Biochemist: The target is a haloacid dehalogenase from Alloscardovia macacae: MTIRAAIFDFDGTLFDSMPIWENLSSAYLLSLGFTPQADLEDVVVTMSLEDAARYFRSEYGVTKSVDEILADIHERIDHAYRYEVLPKPGIPEFLGSLALQGVRMGIATATDRKFIELALERCGLAHYFATIVTSVDVGTSKREPDIYREALRRLHAERHETLVFEDALHAAQTAARDGFTVVGVPDASEPNQAALKDISTYYVEENRYEDCINYSGQ

The starting design is a 68-residue minibinder: MLSQEFLDMFRPARYRMIRRKYFSSGNGSDESVVEAFRSLFDSEEEFRAFLDRNFGGYEAFLEDLAAR

The predicted pose of the binder on its target:
């Protein structure tokens, strides 16, 4: 199999961004100068973000409106992508290696394009990607293969010469069922690592991405 | 106002946190996780639509939950 294209998920695959989403309530209250109580995460984990905002107001005395709290949290996510999130270990070196081999690269993501572009530009990686396709662009989630098909089309590649990199079992299943060769990327946010490995043609171990290119499969 | 893109990142994160809380305690069941996660949504319709988009439907969601 000669690899000529690669399609990457962003969050949990290219960048170690999942913790930002898991810690946003505590991080928000800290940013306002409050000390989160020991029970904060237990209390808010079953709440919508709107209800969590109401809880911040009633239990911590946050004086901002619910809408202002939600806007602040959105801005904190923007800030994290703009200034803080880092590539997964080994990714910058691997992208450079793919570029030297003439592999065309694209991103397929459920995340807002603006966040992706901010992080890529800050880390000097934006120039590697010929295209970024979002769920909004195709009008479907990664339960449907549309996003991978569109990325493939924009890269002018065929399925048999293309790798799809994913860290989420559900998305990897979609790509595999649609005939893509899937490379599973471990991320702590995916609870079903063994299942991801089982459906993947190759599973990245110890941040060693190059082995998937050296795999001379069919 | 929260976009669908934001919610599609936020809600899976909450699902993972709920799993860890309920299963690490030893008192959790698959049903208790489903009920807790469902409580993040305003309606059953919204919940099922989310599961369709992010898990391939309700049955696939239950399979994902049971796999761990």
């Amino acid at each position: 199999m000669t690899i000529r294209a690669a399609i990457f998920d962003f969050d949990g695959t290219l960048f170690d961004s999942m913790p930002i989403w898991e810690n946003l309530s505590s991080a928000y209250l800290l940013s306002l100068g409050f000390t989160p109580q020991a029970d904060l995460e237990d209390v808010v984990v079953t709440m919508s973000l709107e209800d969590a905002a109401r809880y911040f107001r009633s239990e911590y005395g946050v004086t901002k409106s619910v809408d202002e709290i939600l806007a602040d949290i959105h801005e904190r996510i923007d800030h994290a992508y703009r200034y803080e999130v880092l590539p997964k270990p080994g990714i910058p070196e691997f992208l450079g290696s793919l570029a030297l081999q003439g592999v065309r690269m694209g991103i397929a993501t459920a995340t807002d394009r603006k966040f992706i572009e901010l992080a890529l530009e800050r880390c000097g990686l934006a120039h590697y990607f010929a295209t970024i396709v979002t769920s909004v662009d195709v009008g479907t989630s990664k339960r449907e293969p549309d996003i991978y098909r569109e990325a493939l089309r924009r890269l002018h590649a065929e399925r048999h010469e293309t790798l799809v990199f994913e860290d989420a079992l559900h998305a990897a299943q979609t790509a595999a069922r649609d005939g893509f060769t899937v490379v599973g990327v471990p991320d702590a946010s995916e609870p079903n690592q063994a299942a991801l490995k089982d459906i993947s043609t190759y599973y990245v171990e110890e941040n060693r991405y190059e082995d998937c290119i050296n795999y001379s499969g069919q | 106002m929260l976009s669908q893109e934001f919610l599609d990142m936020f809600r899976p994160a909450r699902y993972r946190m709920i799993r860890r809380k309920y299963f690490s305690s030893g008192n959790g069941s698959d049903e208790s996780v489903v009920e807790a996660f469902r409580s993040l949504f305003d309606s059953e319709e919204e919940f099922r639509a989310f599961l369709d988009r992010n898990f391939g439907g309700y049955e696939a969601f239950l399979e994902d939950l049971a796999a761990r």

Where do they meet?

Structural biologist: The binder's first helix lays F6, M9 and F10 against a hydrophobic patch around target W21, while its second helix meets the target loop at T46 and M47. Every structure and binding outcome here is a prediction, with no measurement behind it.

Biochemist: Does the A13S, R19A, F55E variant weaken or strengthen association with the target?

Structural biologist: It is predicted to weaken it greatly, leaving no reliable pose. In the starting binder, A13 rests on target W21, R19 grazes target P191, and F55 has no stable partner. A hydroxyl may suit the tryptophan face poorly, but the three effects can't be separated.

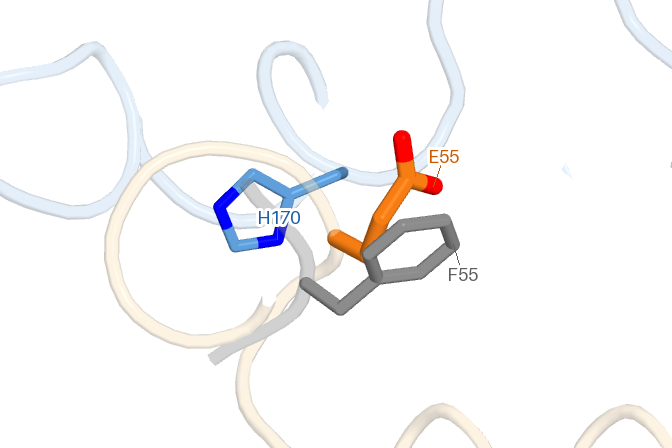
F55E near target H170, overlaid on the earlier pose, with the old side chain gray, the new one orange and target residues blue. In every panel, a dashed line is a polar contact in that particular model; the discussion ignores those that don't recur across predictions.

Biochemist: Rate A13S, R19A and F55L together as positive, negative or null for affinity.

Structural biologist: Strongly negative, most likely, and again the binder can't be placed with confidence. Keeping position 55 hydrophobic brings no rescue, so suspicion falls on the shared A13S and R19A.

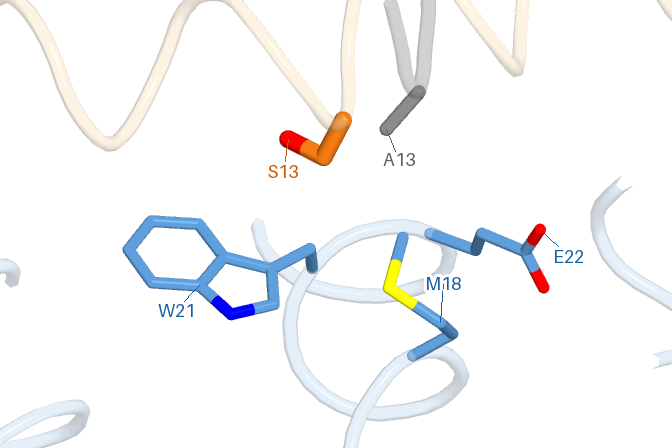
A13S beside target M18, W21 and E22.

Biochemist: Would F10D, R14Y and M17H count as affinity-maturing?

Structural biologist: No, predicted affinity erodes sharply, with no dependable pose. F10 sits against target W21, L24 and L49, where a carboxylate would probably be costly to bury. R14's hydrogen bonds to the backbone of target V44 and M47 are also at stake, as is M17's packing on target E22 and V45.

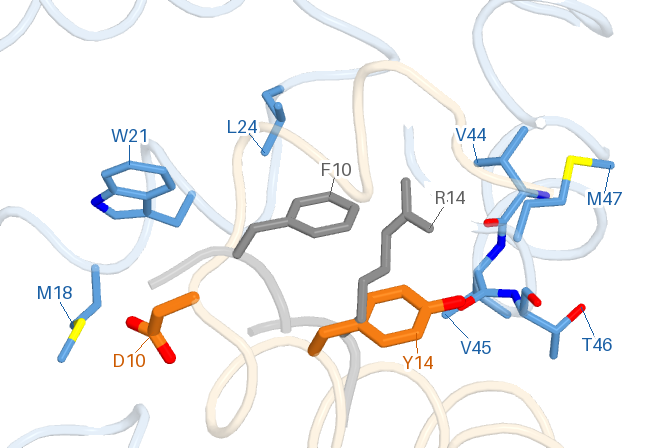
R14Y and F10D overlaid on the earlier pose, near target W21, L24, V44 and M47.

Biochemist: Is binding gained or reduced with R16A, L40Q and D52N?

Structural biologist: Reduced, in the model. Alanine gives up R16's contact with target S189. Q40 trades leucine's packing on target T46 and M47 for a hydrogen bond to the M47 backbone, and position 52 stays uninvolved. Binder L2 and F6 also leave target L49, so the new bond may not repay the lost packing.

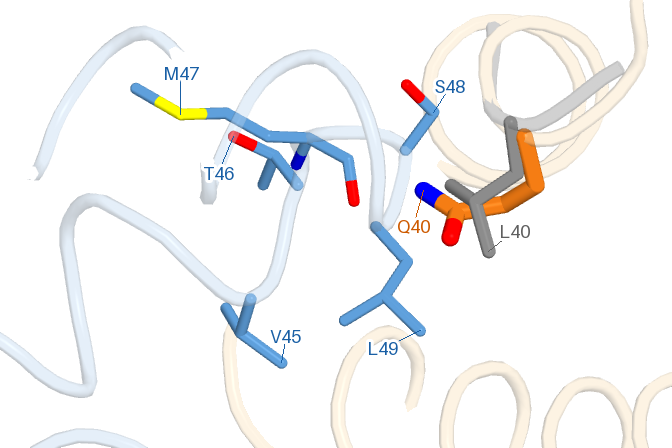
L40Q near target T46 and M47, with the old binder overlaid on the new pose.

Biochemist: Should I prioritize R11Y with F37L when choosing binders to make?

Structural biologist: Yes, predicted binding rises. Neither position touches the target consistently before or after, so the contacts don't explain it. This becomes the best design so far, and both substitutions carry forward.

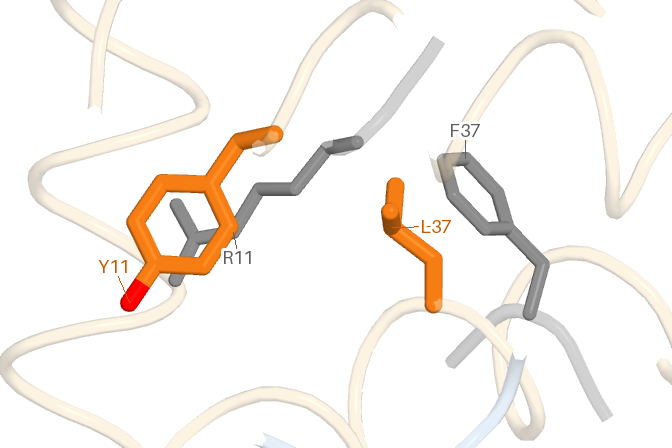
R11Y and F37L, with no target residue close enough to be drawn.

Biochemist: On that background, does R19M with F55L weaken or strengthen association?

Structural biologist: It weakens it, by prediction. M19 packs against target P191, which arginine only brushed. But F55 in the best design so far lies against target R143, and L55 replaces that packing with a backbone hydrogen bond. Binder K21 and S39 also lose their hydrogen bonds to the target backbone, which may outweigh the gains.

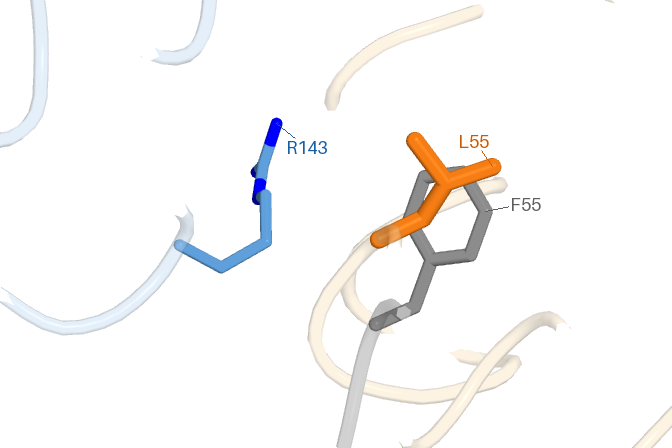
F55L beside target R143.

Biochemist: How would you rate F55L, A60G and F61L?

Structural biologist: Null for affinity, most likely, so they aren't kept. L55 only skims target S141 and R143, G60 comes just within reach of R143, and position 61 stays off the target. Binder R16 gains a salt bridge to target D167 while F6 loses target I73, so gains and losses may cancel.

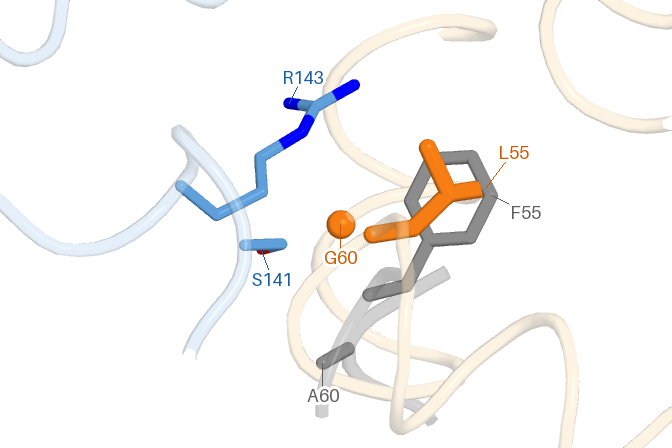
F55L and A60G near target S141 and R143.

Biochemist: Would F55L and A60G, without F61L, mature affinity?

Structural biologist: No, computed affinity erodes. Both new residues hydrogen-bond to target R143 through their backbones, but the phenylalanine's packing is gone, and binder F6 loses target L49 and I73. Comparison with the previous variant suggests that F61L offsets a cost of this pair, though it makes no stable target contact.

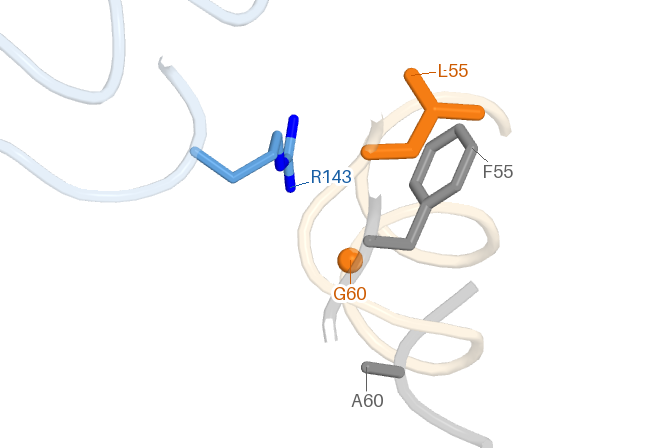
F55L and A60G beside target R143.

Biochemist: With A13S and F55E, is binding gained or reduced?

Structural biologist: Greatly reduced in the prediction, with no trustworthy pose. A13 lightly touches target W21 in this background, and F55 packs on target R143. Glutamate might seem a natural partner for that arginine, but nothing supports it here. R19 is intact this time, making A13S the common suspect, though it is never tested alone.

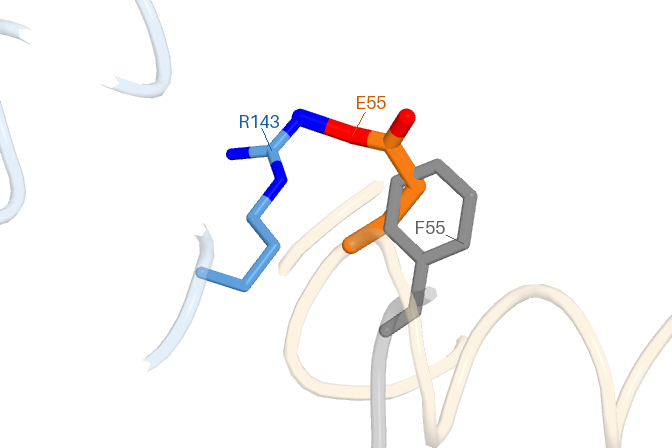
F55E beside target R143.

Biochemist: Does F6Q with K21I deserve priority?

Structural biologist: No, expected binding falls steeply, and no convincing pose emerges. F6 nestles among target W21, L49, I73, H74 and I77, a largely nonpolar surface that glutamine probably covers poorly. Isoleucine also can't supply the side-chain hydrogen bond that binder K21 offers the backbone of target D42.

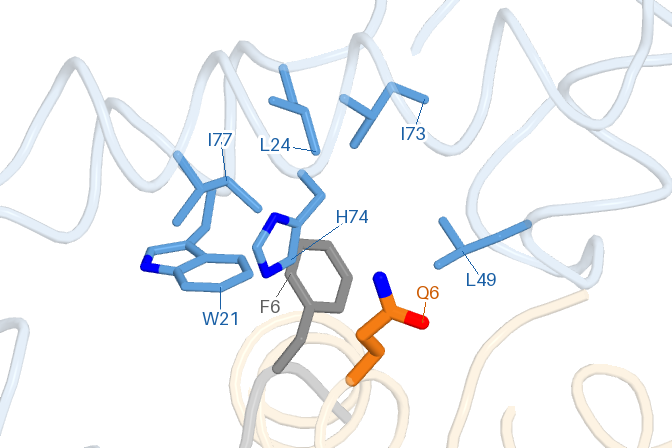
F6Q among target W21, L49, I73, H74 and I77.

Biochemist: Do M9Y, S39W and F55Y weaken or strengthen association?

Structural biologist: They are predicted to weaken it severely, leaving the binder's placement uncertain. Flexible M9 fits against target D11, W21 and T111, and little S39 hydrogen-bonds to the backbone of target T46. Bulky rings may crowd either spot, while tyrosine adds a hydroxyl to the ring facing target R143.

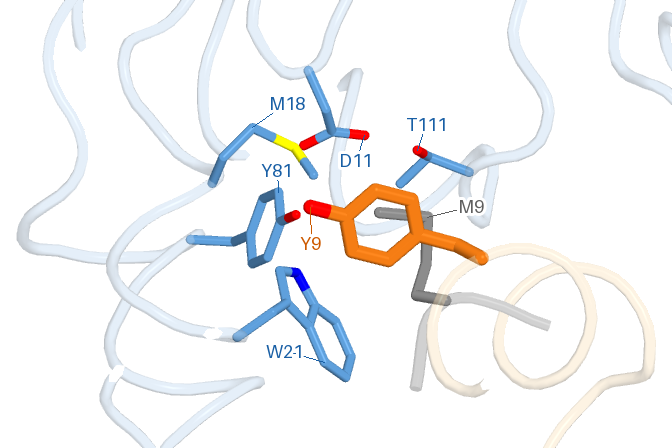
M9Y overlaid on the earlier pose, near target D11, W21 and T111.

Biochemist: Are M9H, M17L and A36S positive, negative or null?

Structural biologist: Negative, most likely. H9 keeps target W21 and T111, even hydrogen-bonding to the threonine, but loses target D11. L17 preserves the packing on target E22 and V45, and S36 sits closer against target T46. These modest shifts don't clearly explain the drop, though methionine's flexibility may matter.

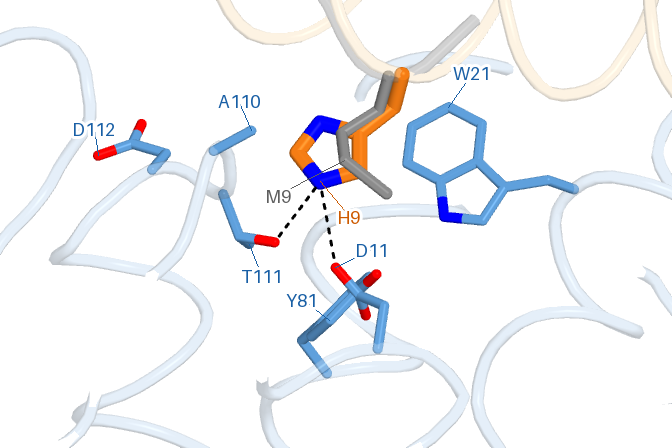
M9H near target D11, W21 and T111.

Biochemist: Is R16M with D64P an affinity-maturing change?

Structural biologist: No, modelled affinity erodes badly and the binder shifts position. M16 lacks arginine's light contacts with target M18, S189 and P191. Proline removes D64's salt bridge to target R143 and may distort the binder's fourth helix. Binder F6 also comes away from target W21 and I73.

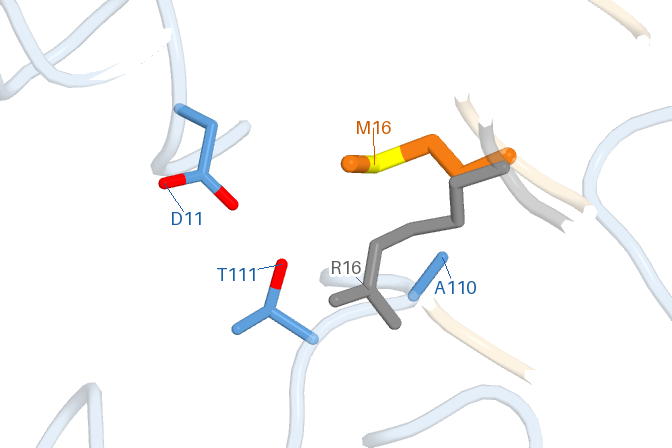
R16M near target D11, A110 and T111, with the old binder overlaid on the new pose.

Biochemist: Do R14Q, K21L and R68G gain binding or reduce it?

Structural biologist: They reduce it greatly, by prediction. Q14 retains packing on target V45 and adds hydrogen bonds to the backbone of V45 and target M47, while G68 keeps the backbone bond to target N192. But L21 loses the bond to target D42, and binder F6 leaves target W21. Those losses may matter more.

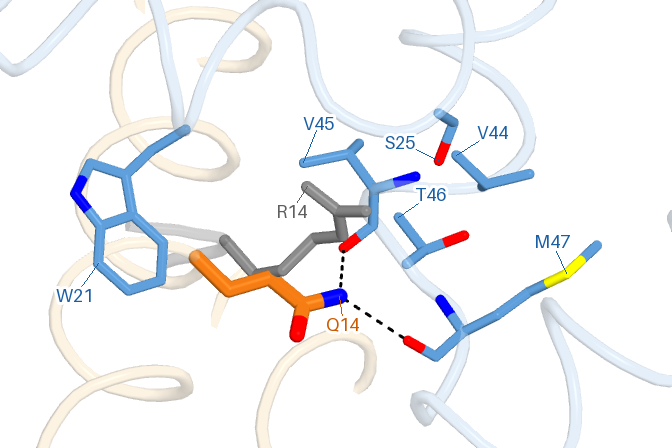
R14Q near target V44, V45 and M47.

Biochemist: Should I prioritize R19L, R20W and S39H?

Structural biologist: No, predicted binding falls a long way. L19 and W20 both pack on target P191, and W20 hydrogen-bonds to the backbone of target A188. However, R20's salt bridge to target E22 disappears, and H39 bonds to target D51 instead of the T46 backbone. Binder F6 also loses target L49 and I73, so the new contacts apparently compensate poorly.

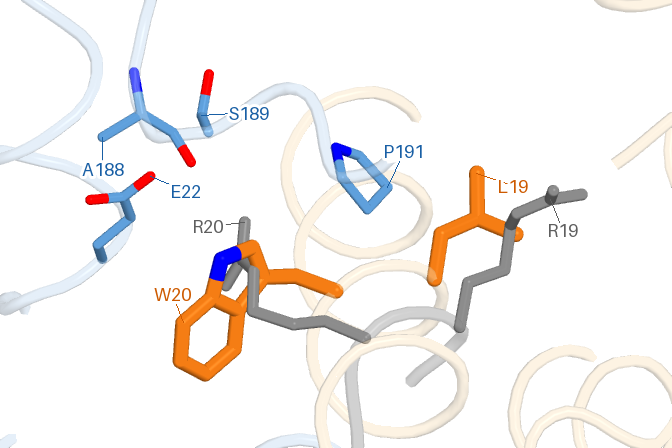
R20W and R19L near target E22, A188, S189 and P191.

Biochemist: Does the F6H, R20K variant weaken or strengthen association?

Structural biologist: It weakens it considerably in the model. H6 hydrogen-bonds to target H74 and touches F115, but abandons target W21, L49, I73 and I77. Lysine keeps the charge yet loses arginine's bonds to target E22 and S189. Retaining a ring and a positive charge seems not to be enough.

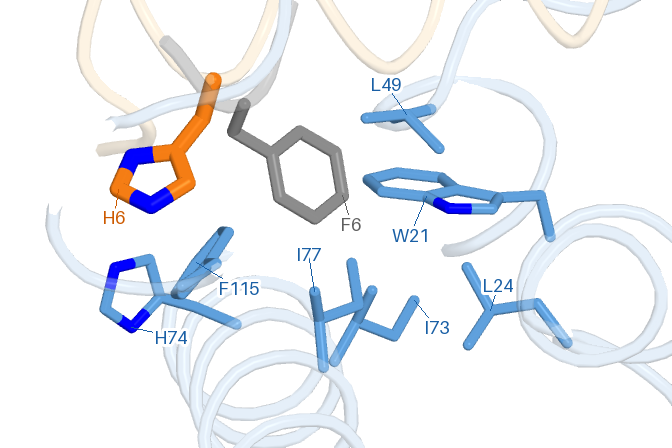
F6H near target W21, L49, H74 and F115.

Biochemist: How do K21Y and E63P rate for affinity?

Structural biologist: Strongly negative, most likely, with no credible pose. Tyrosine replaces the lysine that bonds to the backbone of target D42. E63 has no stable target partner, but a proline there could disrupt the binder's fourth helix. Either might be responsible.

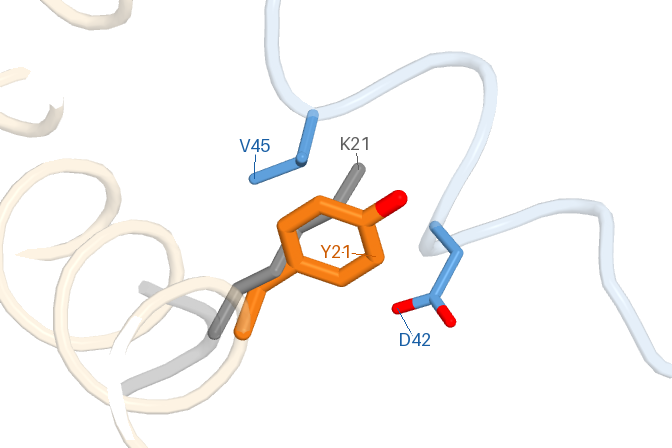
K21Y overlaid on the earlier pose, near target D42 and V45.

Biochemist: Would P12M, S29T and F55L count as affinity-maturing?

Structural biologist: Yes, predicted affinity improves, and all three carry forward. M12 just reaches target H170, T29 stays off the target, and L55 swaps packing on target R143 for a backbone hydrogen bond. Binder F6 gains target F115 while losing L49. Since F55L also appears in poorer variants, removing a proline from the first helix is a plausible explanation, but nothing isolates it.

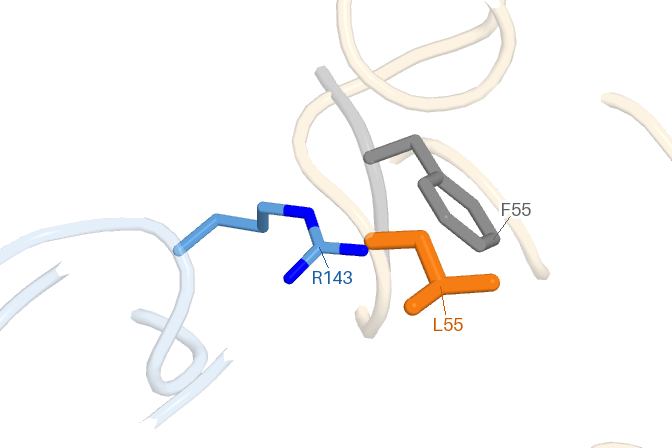
F55L beside target R143.

Biochemist: Which design is best overall?

Structural biologist: That one, carrying R11Y, P12M, S29T, F37L and F55L. It has a confidently modelled interface and is predicted to bind far better than the start: MLSQEFLDMFYMARYRMIRRKYFSSGNGTDESVVEALRSLFDSEEEFRAFLDRNLGGYEAFLEDLAAR

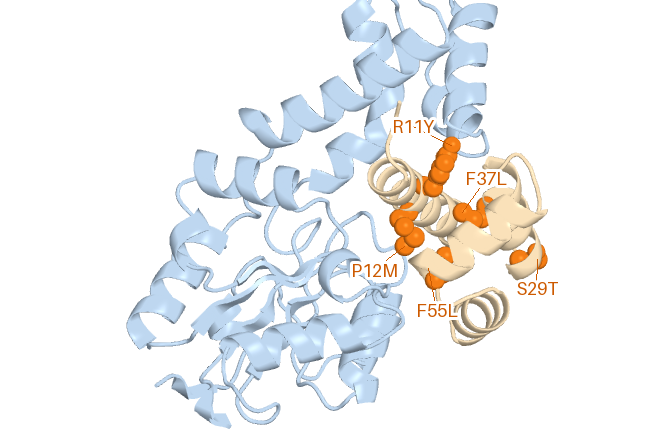
The whole final complex, with the target pale blue, the binder pale orange and side chains that differ from the start as orange spheres.

Biochemist: So what does this target want from a binder?

Structural biologist: The predictions favor a hydrophobic helix face against target W21: phenylalanines at binder positions 6 and 10, flexible methionine at 9 and small alanine at 13. Beside these, M17 covers target V45, L40 covers target T46 and M47, and Y11 now reaches target S48 and L49.

Around that core they favor arginines, with binder R16, R19 and R20 pairing with target D167, E190 and E22 respectively, and R14 bonding to the backbone of target V44. A small serine at binder 39 suits the target's T46 backbone, while target R143 takes a salt bridge from binder D64 and a backbone hydrogen bond from L55. Lysine at binder 21 looks worth keeping too, although its contact doesn't persist in the final model.

Because the substitutions come in groups, these preferences are inferences. Still, the predictions favor avoiding polar replacements on the hydrophobic face, bulky rings at 9 or 39, prolines within helices, and new hydrogen bonds bought at the expense of packing around target W21.